The surface this binder must cover is chemically mixed. Acidic side chains stand close to small, flat alanines, with a few larger apolar groups and a polar amide among them, and loops nearby expose their backbone. A good binder has to pair charge with charge, fill the shallow apolar ground and satisfy the polar groups, all in one docked arrangement. The target is a DUF4440 domain-containing protein from Alphaproteobacteria. All structures and outcomes here are computed, not measured; the binding effects are plausible, but they remain predictions.

Target sequence: MREDIEAVDREFEAAMKAGNALGLAGVYTTTGQALPPNAATVSGKEDIAAFWQGAIDMGVTGVELESVELEELGDTAIQVGHFTLKTADGSVADNGKYIVIWKQEDGAWKWHRDIWNSSNPVA

The starting binder is a 65-residue minibinder that meets the target mainly through two helices.

Starting binder sequence: MSPEERRLVENLERKAKEFFEALARLKAARASGSDESAELAEAERKQEEKIKAREALRNYLYPPQ

Predicted starting complex, target first:
């Protein structure tokens, strides 16, 4: 479980670096949701791909995910982590924390619910 | 911006728009319950084109070592 979950986090990071929006959406379950700050919930792989493509188009070129806590509940897991988003010049565009609810789908661990927000103070 | 950089930027923007359109068609096919295999293949192809366009612009601006 833990090694598989780490591999999916690395897959998401690699997809971001590649600008691979379909790959980014691919880590979510078929009915997965992204819950970004200050925006509507994004449901389903096509809309999630479009969402992340929008971030890529605005200049995001990398993400680092660091797992802080993982609670294993059979075929479900709850992860708390930190993220860092980067732009092409290597500068940090944002950093913050997230919760991911994991589910198994077709024998693979996937992101079922993905919620995050910034740890930067409001300017 | 040089003329070549402008051409590469405009090409990338065009490929991004085409990819978003392919995603919309894929979503519609799935929602209607029709066979989505053609729409999925097109979305994959459009994404590959966009990735190549992005790499071309990056290599122009920051040539590989």
């Amino acid at each position: 479980m833990r090694e598989d979950i780490e591999a999916v986090d690395r897959e998401f990071e690699a997809a971001m670096k590649a600008g691979n929006a379909l790959g980014l959406a691919g880590v979510y379950t078929t009915t997965g949701q992204a819950l970004p700050p200050n925006a509507a919930t994004v449901s389903g792989k096509e809309d999630i791909a479009a969402f992340w493509q929008g971030a890529i188009d605005m200049g995001v070129t990398g993400v680092e995910l660091e797992s802080v806590e993982l609670e294993e509940l059979g075929d479900t897991a709850i992860q708390v982590g930190h993220f860092t988003l980067k732009t092409a010049d290597g500068s940090v565009a944002d950093n913050g924390k997230y919760i991911v609810i994991w589910k198994q789908e077709d024998g693979a661990w996937k992101w079922h619910r993905d919620i995050w927000n910034s740890s930067n103070p409001v300017a | 911006m040089s003329p070549e950089e402008r051409r590469l930027v405009e090409n990338l923007e065009r490929k991004a728009k085409e990819f978003f359109e392919a995603l919309a068609r894929l979503k519609a096919a799935r929602a209607s319950g029709s066979d989505e295999s053609a729409e999925l293949a097109e979305a994959e192809r459009k994404q590959e084109e966009k990735i190549k366009a992005r790499e071309a612009l990056r290599n122009y601006l920051y040539p590989p070592q």

On the target, E46, D47, A49, A50, Q53, I56 and D57 lie in helices, as do A21 and L22. G19 and N20 are in a loop, and T61, A88 and D89 form a separate patch. Each mutant below is compared with the current lead, which at first is the starting binder.

## Mutant 1: positions 19 and 30

The mutations are F to H at position 19 and R to E at position 30, both in the binder's first helix. F19 packs against A21, L22 and Q53 of the target, while R30 forms a salt bridge with E46. The pair ranks worse than the current lead, which stays. The model finds no trustworthy placement for the mutant, so its new contacts cannot be read. A likely reason is charge: E30 would face E46, like against like.

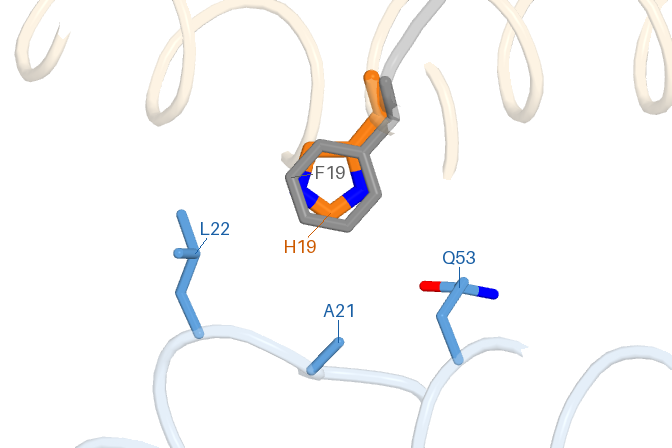
Close-up of F19H, the variant laid onto the earlier design's pose, with target residues A21, L22 and Q53; the old side chain is gray, the new one orange and the target blue. Dashes in these pictures mark polar contacts in a single prediction; the text goes by what most predictions agree on, which may be fewer bonds.

## Mutant 2: positions 16 and 47

Here A becomes D at position 16 and Q becomes L at position 47. A16, in helix 1, only grazes the target's D57. Q47, in helix 2, hydrogen-bonds to N20 and to the backbone of A21 and L22, and also packs on N20 and L22. The predicted effect is negative, and the lead is unchanged. No reliable pose emerges. Leucine cannot make the hydrogen bonds of glutamine, which probably matters, though the two mutations are not separated.

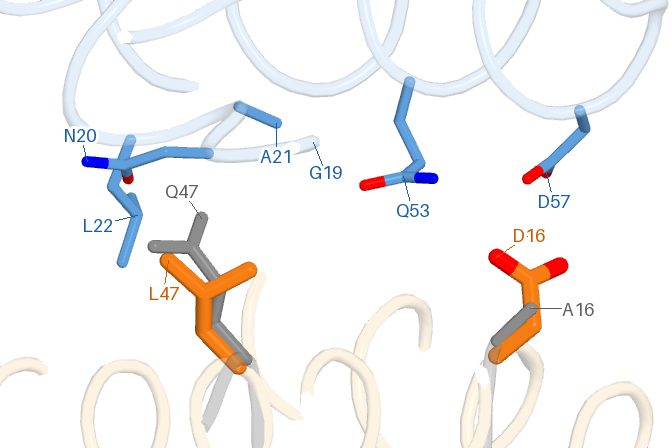
Close-up of Q47L and A16D, the variant laid onto the earlier design's pose, with target residues G19, N20, A21, L22, Q53 and D57.

## Mutant 3: positions 43 and 50

Two helix 2 residues turn to isoleucine: A to I at position 43 and K to I at position 50. A43 sits at the margin, just reaching L22. K50 lies along Q53 and forms a salt bridge with D57. Together the mutations are computed to be unfavorable, and the current lead is kept. The binding mode is not confidently modelled. I50 has no charge to offer D57, which may explain part of the loss.

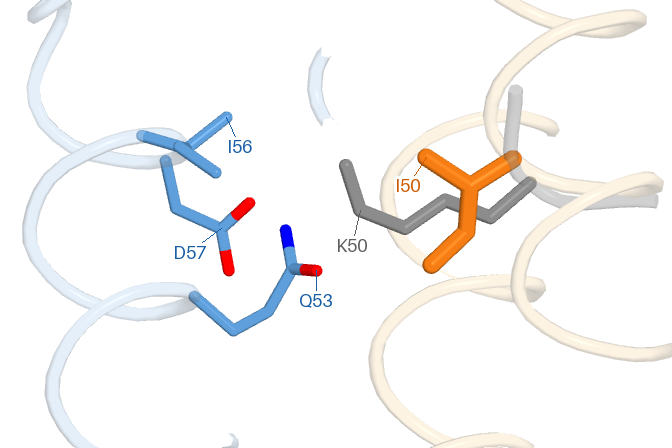
Close-up of K50I, the variant laid onto the earlier design's pose, with target residues Q53, I56 and D57.

## Mutant 4: position 51

A single mutation, I to M at position 51, tests a helix 2 residue that packs on G19 of the target. Predicted affinity falls, so I51 remains in the lead. Since the mutant's placement is uncertain, there are no new contacts to compare. Both side chains are apolar, so polarity is not the issue; perhaps the longer, more flexible methionine settles less well against the glycine.

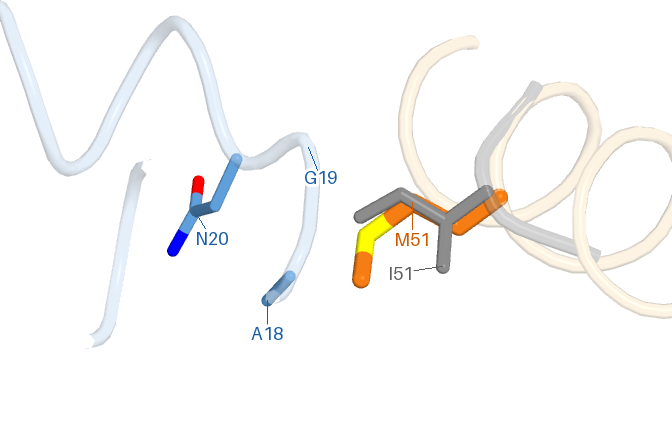
Close-up of I51M, the variant laid onto the earlier design's pose, with target residues A18, G19 and N20.

## Mutant 5: positions 19 and 47

The mutations are F to Y at position 19 and Q to L at position 47. F19 still covers A21, L22 and Q53, and Q47 still bonds to N20 and to the backbone of A21 and L22. This mutant ranks worse, and neither mutation is carried forward. Again the model commits to no pose. Y19 keeps the aromatic ring, so the hydrogen bonds lost with Q47 are the simpler suspect, but this pair cannot settle it.

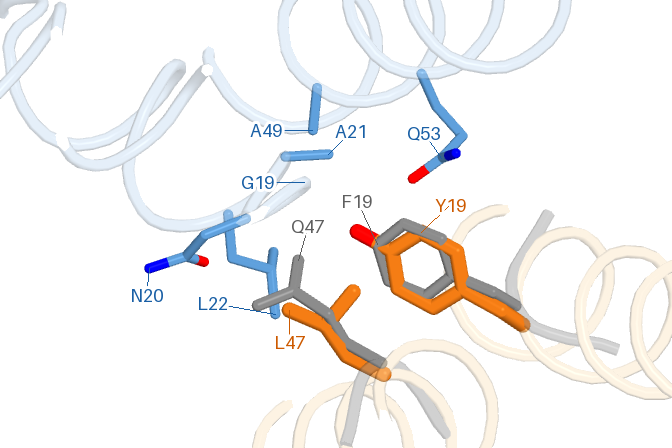
Close-up of Q47L and F19Y, the variant laid onto the earlier design's pose, with target residues G19, N20, A21, L22, A49 and Q53.

## Mutant 6: positions 20 and 27

In helix 1, F becomes L at position 20 and K becomes P at position 27. F20 packs on A50 and Q53. K27 lies over E46 and D47, with a salt bridge to D47. The pair is predicted to be deleterious, and the lead stands. The interface cannot be modelled with confidence. Proline tends to break helices and carries no charge for D47, so P27 is a reasonable suspect, though F20L is not cleared.

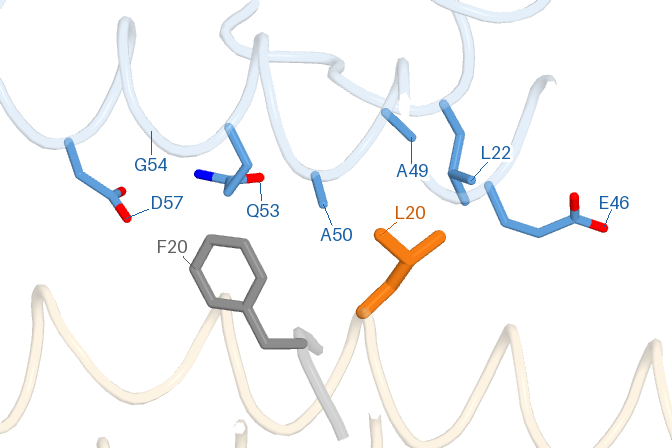
Close-up of F20L, with target residues L22, E46, A49, A50, Q53, G54 and D57.

## Mutant 7: positions 34 and 58

S becomes A at position 34, in the loop between the helices, and R becomes L at position 58, late in helix 2. Neither old residue holds a steady contact with the target. The predicted effect is positive and large: S34A and R58L both enter the current lead. A34 still touches nothing steadily, and L58 only brushes T61 and A88. Elsewhere, R54 now packs on G19 and Y62 on D89. An apolar side chain may suit the ground near A88, but such light contacts do not account for the size of the gain.

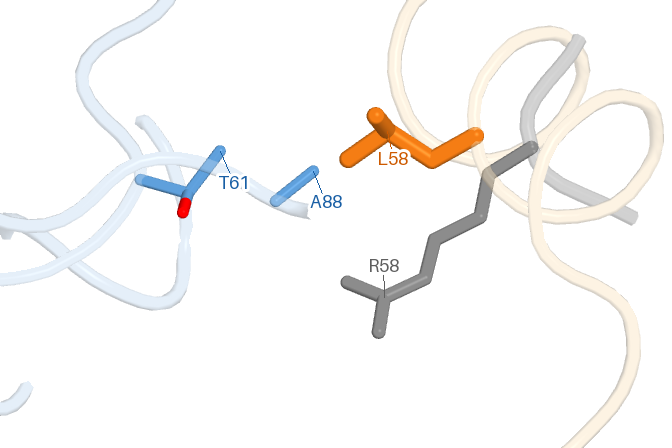
Close-up of R58L, with target residues T61 and A88.

## Mutant 8: position 16

Position 16 returns, this time alone, with A to S. The alanine just grazes D57. Predicted affinity rises strongly, and S16 joins the lead. The serine's own contact with D57 is still slight, while Q47 gains a hydrogen bond to Q53. A small polar group plausibly suits this polar, acidic corner, yet the contacts explain little of so large a change.

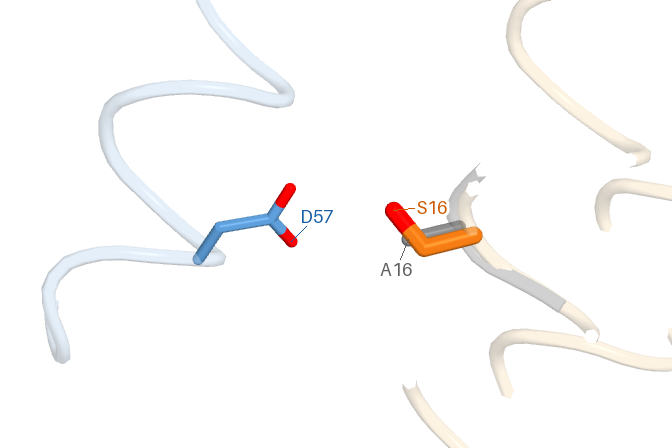
Close-up of A16S, with target residue D57.

## Mutant 9: positions 27 and 47

The mutations are K to E at position 27 and Q to A at position 47. K27 holds its salt bridge with D47 and lies against E46. Q47 now hydrogen-bonds to Q53 and to the backbone of G19, A21 and L22, packing on N20, A21 and L22 as well. The pair ranks far worse, and the lead does not change. No dependable pose is found. E27 would put a negative charge beside E46 and D47, a probable source of repulsion.

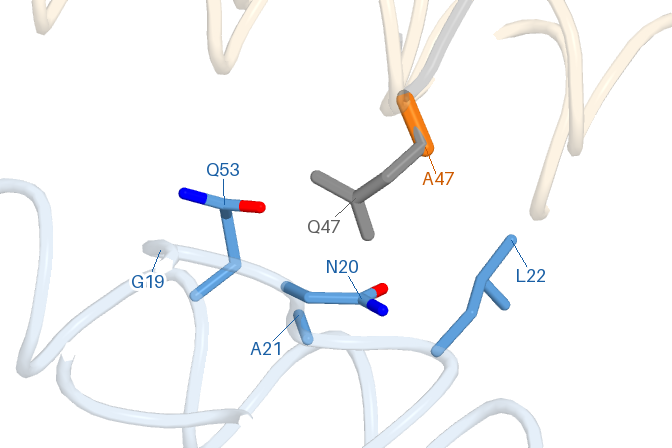
Close-up of Q47A, the variant laid onto the earlier design's pose, with target residues G19, N20, A21, L22 and Q53.

## Mutant 10: positions 27 and 47

The same positions take larger, uncharged side chains: K to Y at position 27 and Q to I at position 47. At stake are the salt bridge of K27 with D47 and the hydrogen bonds of Q47 to Q53 and the loop backbone. The combination is predicted to be roughly neutral, and the current lead is retained. The binder, however, docks differently. Y27 packs on V42, D47, A50 and F51, and I47 on M58, G59, T87 and A93. Apolar contacts in the new pose may offset what was lost, so this result says little about either residue in the original pose.

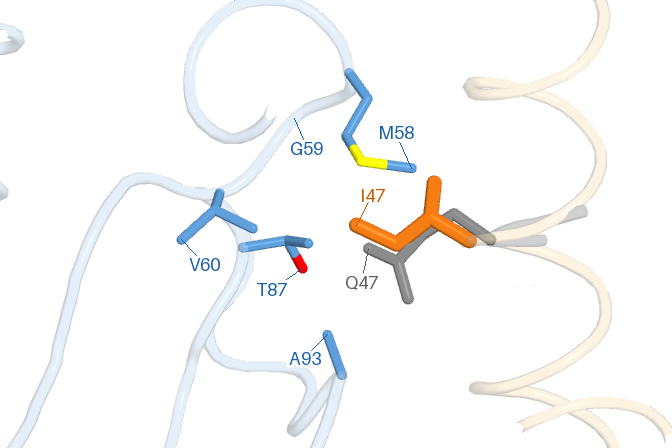
Close-up of Q47I, the old binder laid onto the new pose, with target residues M58, G59, V60, T87 and A93.

## Mutant 11: positions 20 and 50

F becomes K at position 20, and K becomes F at position 50. In the lead, F20 packs on A50 and Q53, while K50 packs on Q53 and forms a salt bridge with D57. This mutant ranks better, and both mutations are carried forward. K20 now packs on Q53 and makes the salt bridge with D57; F50 packs on Q53 and I56. Some contacts go: Q47 loses its packing on A21 and its bond to Q53, and R54 its packing on I56. The likely benefit is that D57 keeps a positive partner while I56 gains an aromatic one, but the credit belongs to the pair.

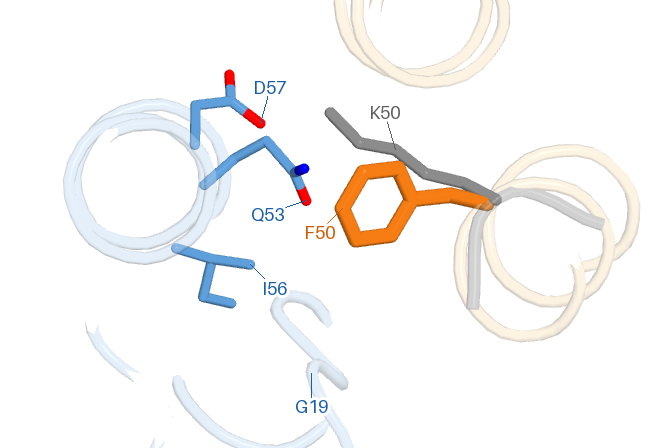
Close-up of K50F, with target residues G19, Q53, I56 and D57.

## Mutant 12: positions 19 and 43

The mutations are F to Q at position 19 and A to M at position 43. F19 packs on A21, L22 and Q53; A43 barely reaches L22. The pair is computed to be highly unfavorable, leaving the lead as it was. The model gives no settled pose. Polar Q19 is probably a poor substitute for phenylalanine beside A21 and L22, though M43 may share the blame.

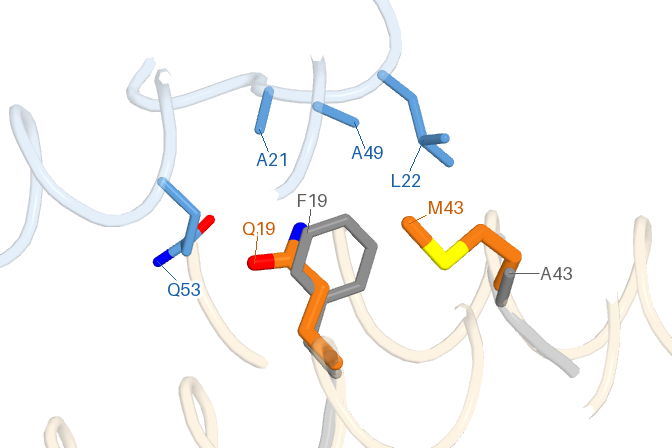
Close-up of F19Q and A43M, the variant laid onto the earlier design's pose, with target residues A21, L22, A49 and Q53.

## Mutant 13: positions 47 and 62

Q becomes Y at position 47 and Y becomes L at position 62. Q47 bonds to the backbone of G19, A21 and L22 and packs on N20 and L22. Y62, in the binder's C-terminal loop, packs on A88 and D89. Predicted affinity falls sharply, and neither mutation is kept. The mutant's contacts cannot be assigned. Y47 is bulkier than glutamine and lacks its amide, so it may fail to replace those backbone bonds; the part played by L62 is unknown.

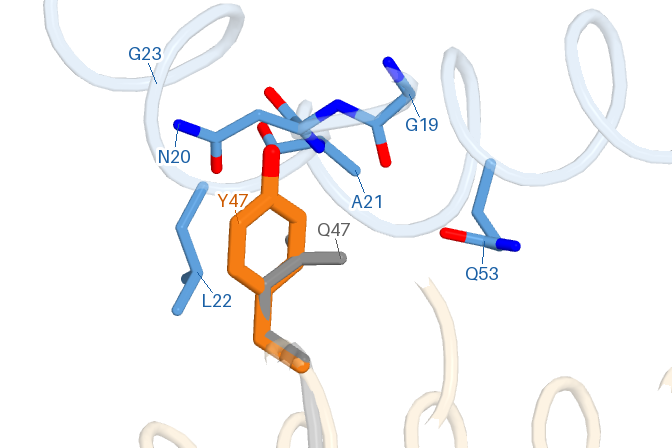
Close-up of Q47Y, the variant laid onto the earlier design's pose, with target residues G19, N20, A21, L22, G23 and Q53.

## Mutant 14: position 23

One mutation, L to Q at position 23, changes a helix 1 residue that packs on A49 and A50 of the target. It is predicted to be strongly deleterious, and L23 stays in the lead. Confidence in the pose is lost. Because this mutation stands alone, the effect belongs to it: a polar amide is likely a poor match for a surface of alanine methyl groups.

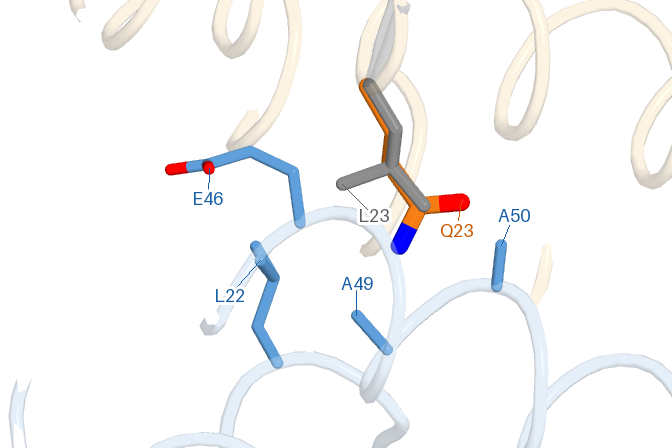
Close-up of L23Q, the variant laid onto the earlier design's pose, with target residues L22, E46, A49 and A50.

## Mutant 15: positions 23 and 26

Here L becomes Y at position 23 and L becomes N at position 26. L23 covers A49 and A50, and L26 packs on E46, one helical turn or so along. The mutant ranks far worse than the current lead, which is unchanged. There is no reliable pose to examine. Tyrosine may be too large for the place leucine fills over the alanines, but N26 changed at the same time.

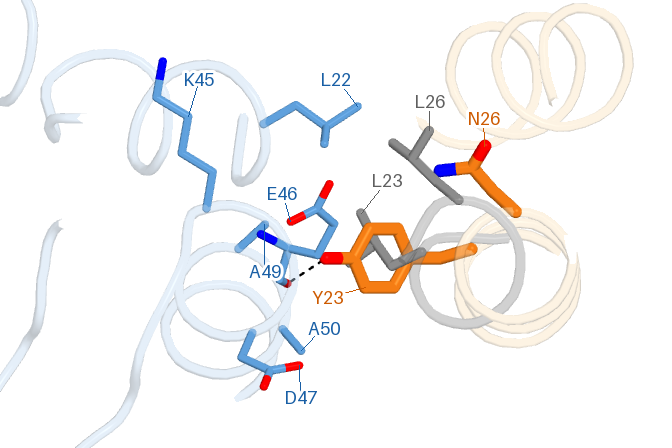
Close-up of L23Y and L26N, with target residues L22, K45, E46, D47, A49 and A50.

## Mutant 16: positions 26 and 62

Both mutations bring in large aromatics: L to Y at position 26 and Y to W at position 62. L26 packs on E46, and Y62 on A88 and D89. The predicted effect is strongly negative, so the lead keeps L26 and Y62. Yet Y26 still packs on E46, and W62 still packs on A88 and D89. The visible loss is elsewhere, in the hydrogen bond from Q47 to the backbone of G19. That alone does not explain so large a drop.

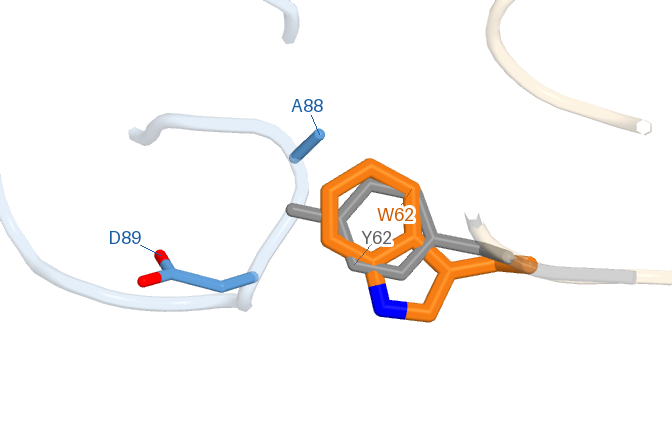
Close-up of Y62W, with target residues A88 and D89.

## Mutant 17: position 16

S becomes H at position 16. In the current lead, S16 hydrogen-bonds to Q53 and D57. The mutation is computed to be very unfavorable, and S16 is retained. H16 does pack on Q53 and D57 and bonds to D57, but K20 loses both its packing on Q53 and its salt bridge with D57. The larger histidine probably competes with K20 for the same acid.

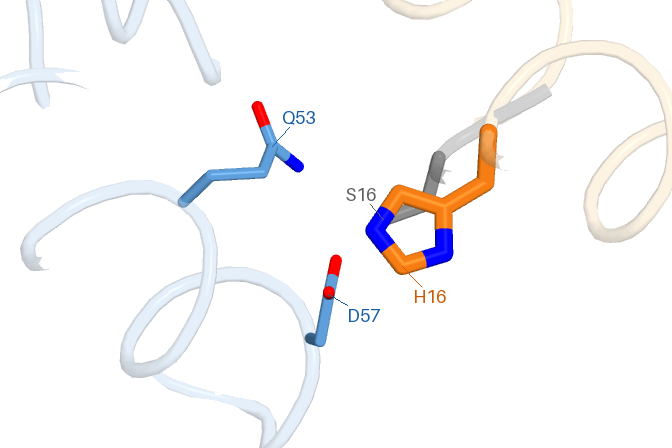
Close-up of S16H, with target residues Q53 and D57.

## Mutant 18: position 50

F becomes M at position 50, where the phenylalanine packs on Q53 and I56. This mutant ranks worse, and F50 stays. M50 keeps Q53 but loses I56. Around it, Q47 gains a bond to N20 but loses the one to the backbone of G19, I51 loses its packing on N20, and R54 its bond to the backbone of K17. The flat aromatic ring seems to suit this spot better than a flexible thioether chain.

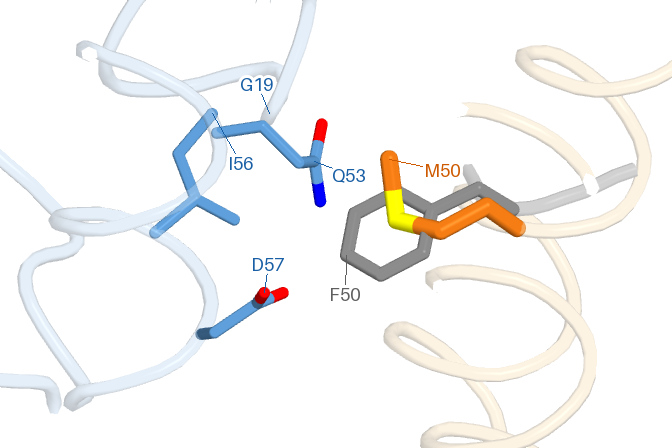
Close-up of F50M, with target residues G19, Q53, I56 and D57.

## What this target wants from a binder

The best design overall is the lead that came out of mutant 11. It carries S34A, R58L, A16S, F20K and K50F, and it ranks far better than the starting binder.

Final binder sequence: MSPEERRLVENLERKSKEFKEALARLKAARASGADESAELAEAERKQEEFIKAREALLNYLYPPQ

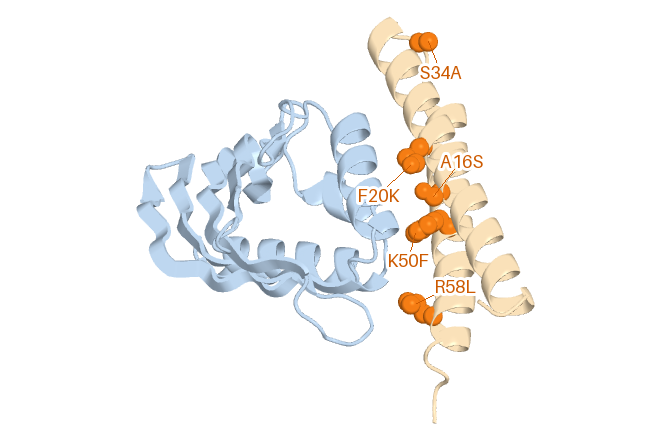
The whole final complex, with the target pale blue, the binder pale orange and the side chains that differ from the start shown as orange spheres.

The predictions favor matching each patch with its own chemistry. Over A49 and A50, position 23 wants leucine; glutamine alone is heavily penalized there. Position 51 favors isoleucine over methionine against G19. Position 50 favors phenylalanine over methionine beside Q53 and I56, provided that D57 finds its positive partner elsewhere, as it does in K20.

Position 16 wants something small and polar. Serine is favored over both alanine and histidine, and an acid so near D57 looks unwise, though it was tried only alongside another mutation.

Other lessons rest on paired mutations and deserve more caution. Phenylalanine at position 19 is the safest choice over A21 and L22. Glutamine at position 47 appears valuable for its bonds to the loop backbone; none of its replacements improved the prediction, and the one neutral case docked differently. Positive charge at positions 27 and 30 suits D47 and E46, so acids there are best avoided. Leucine at position 26 and tyrosine at position 62 are worth keeping, although the contacts do not show why their aromatic replacements fared so badly. The gain from S34A and R58L is large but belongs to the pair, and its cause remains open.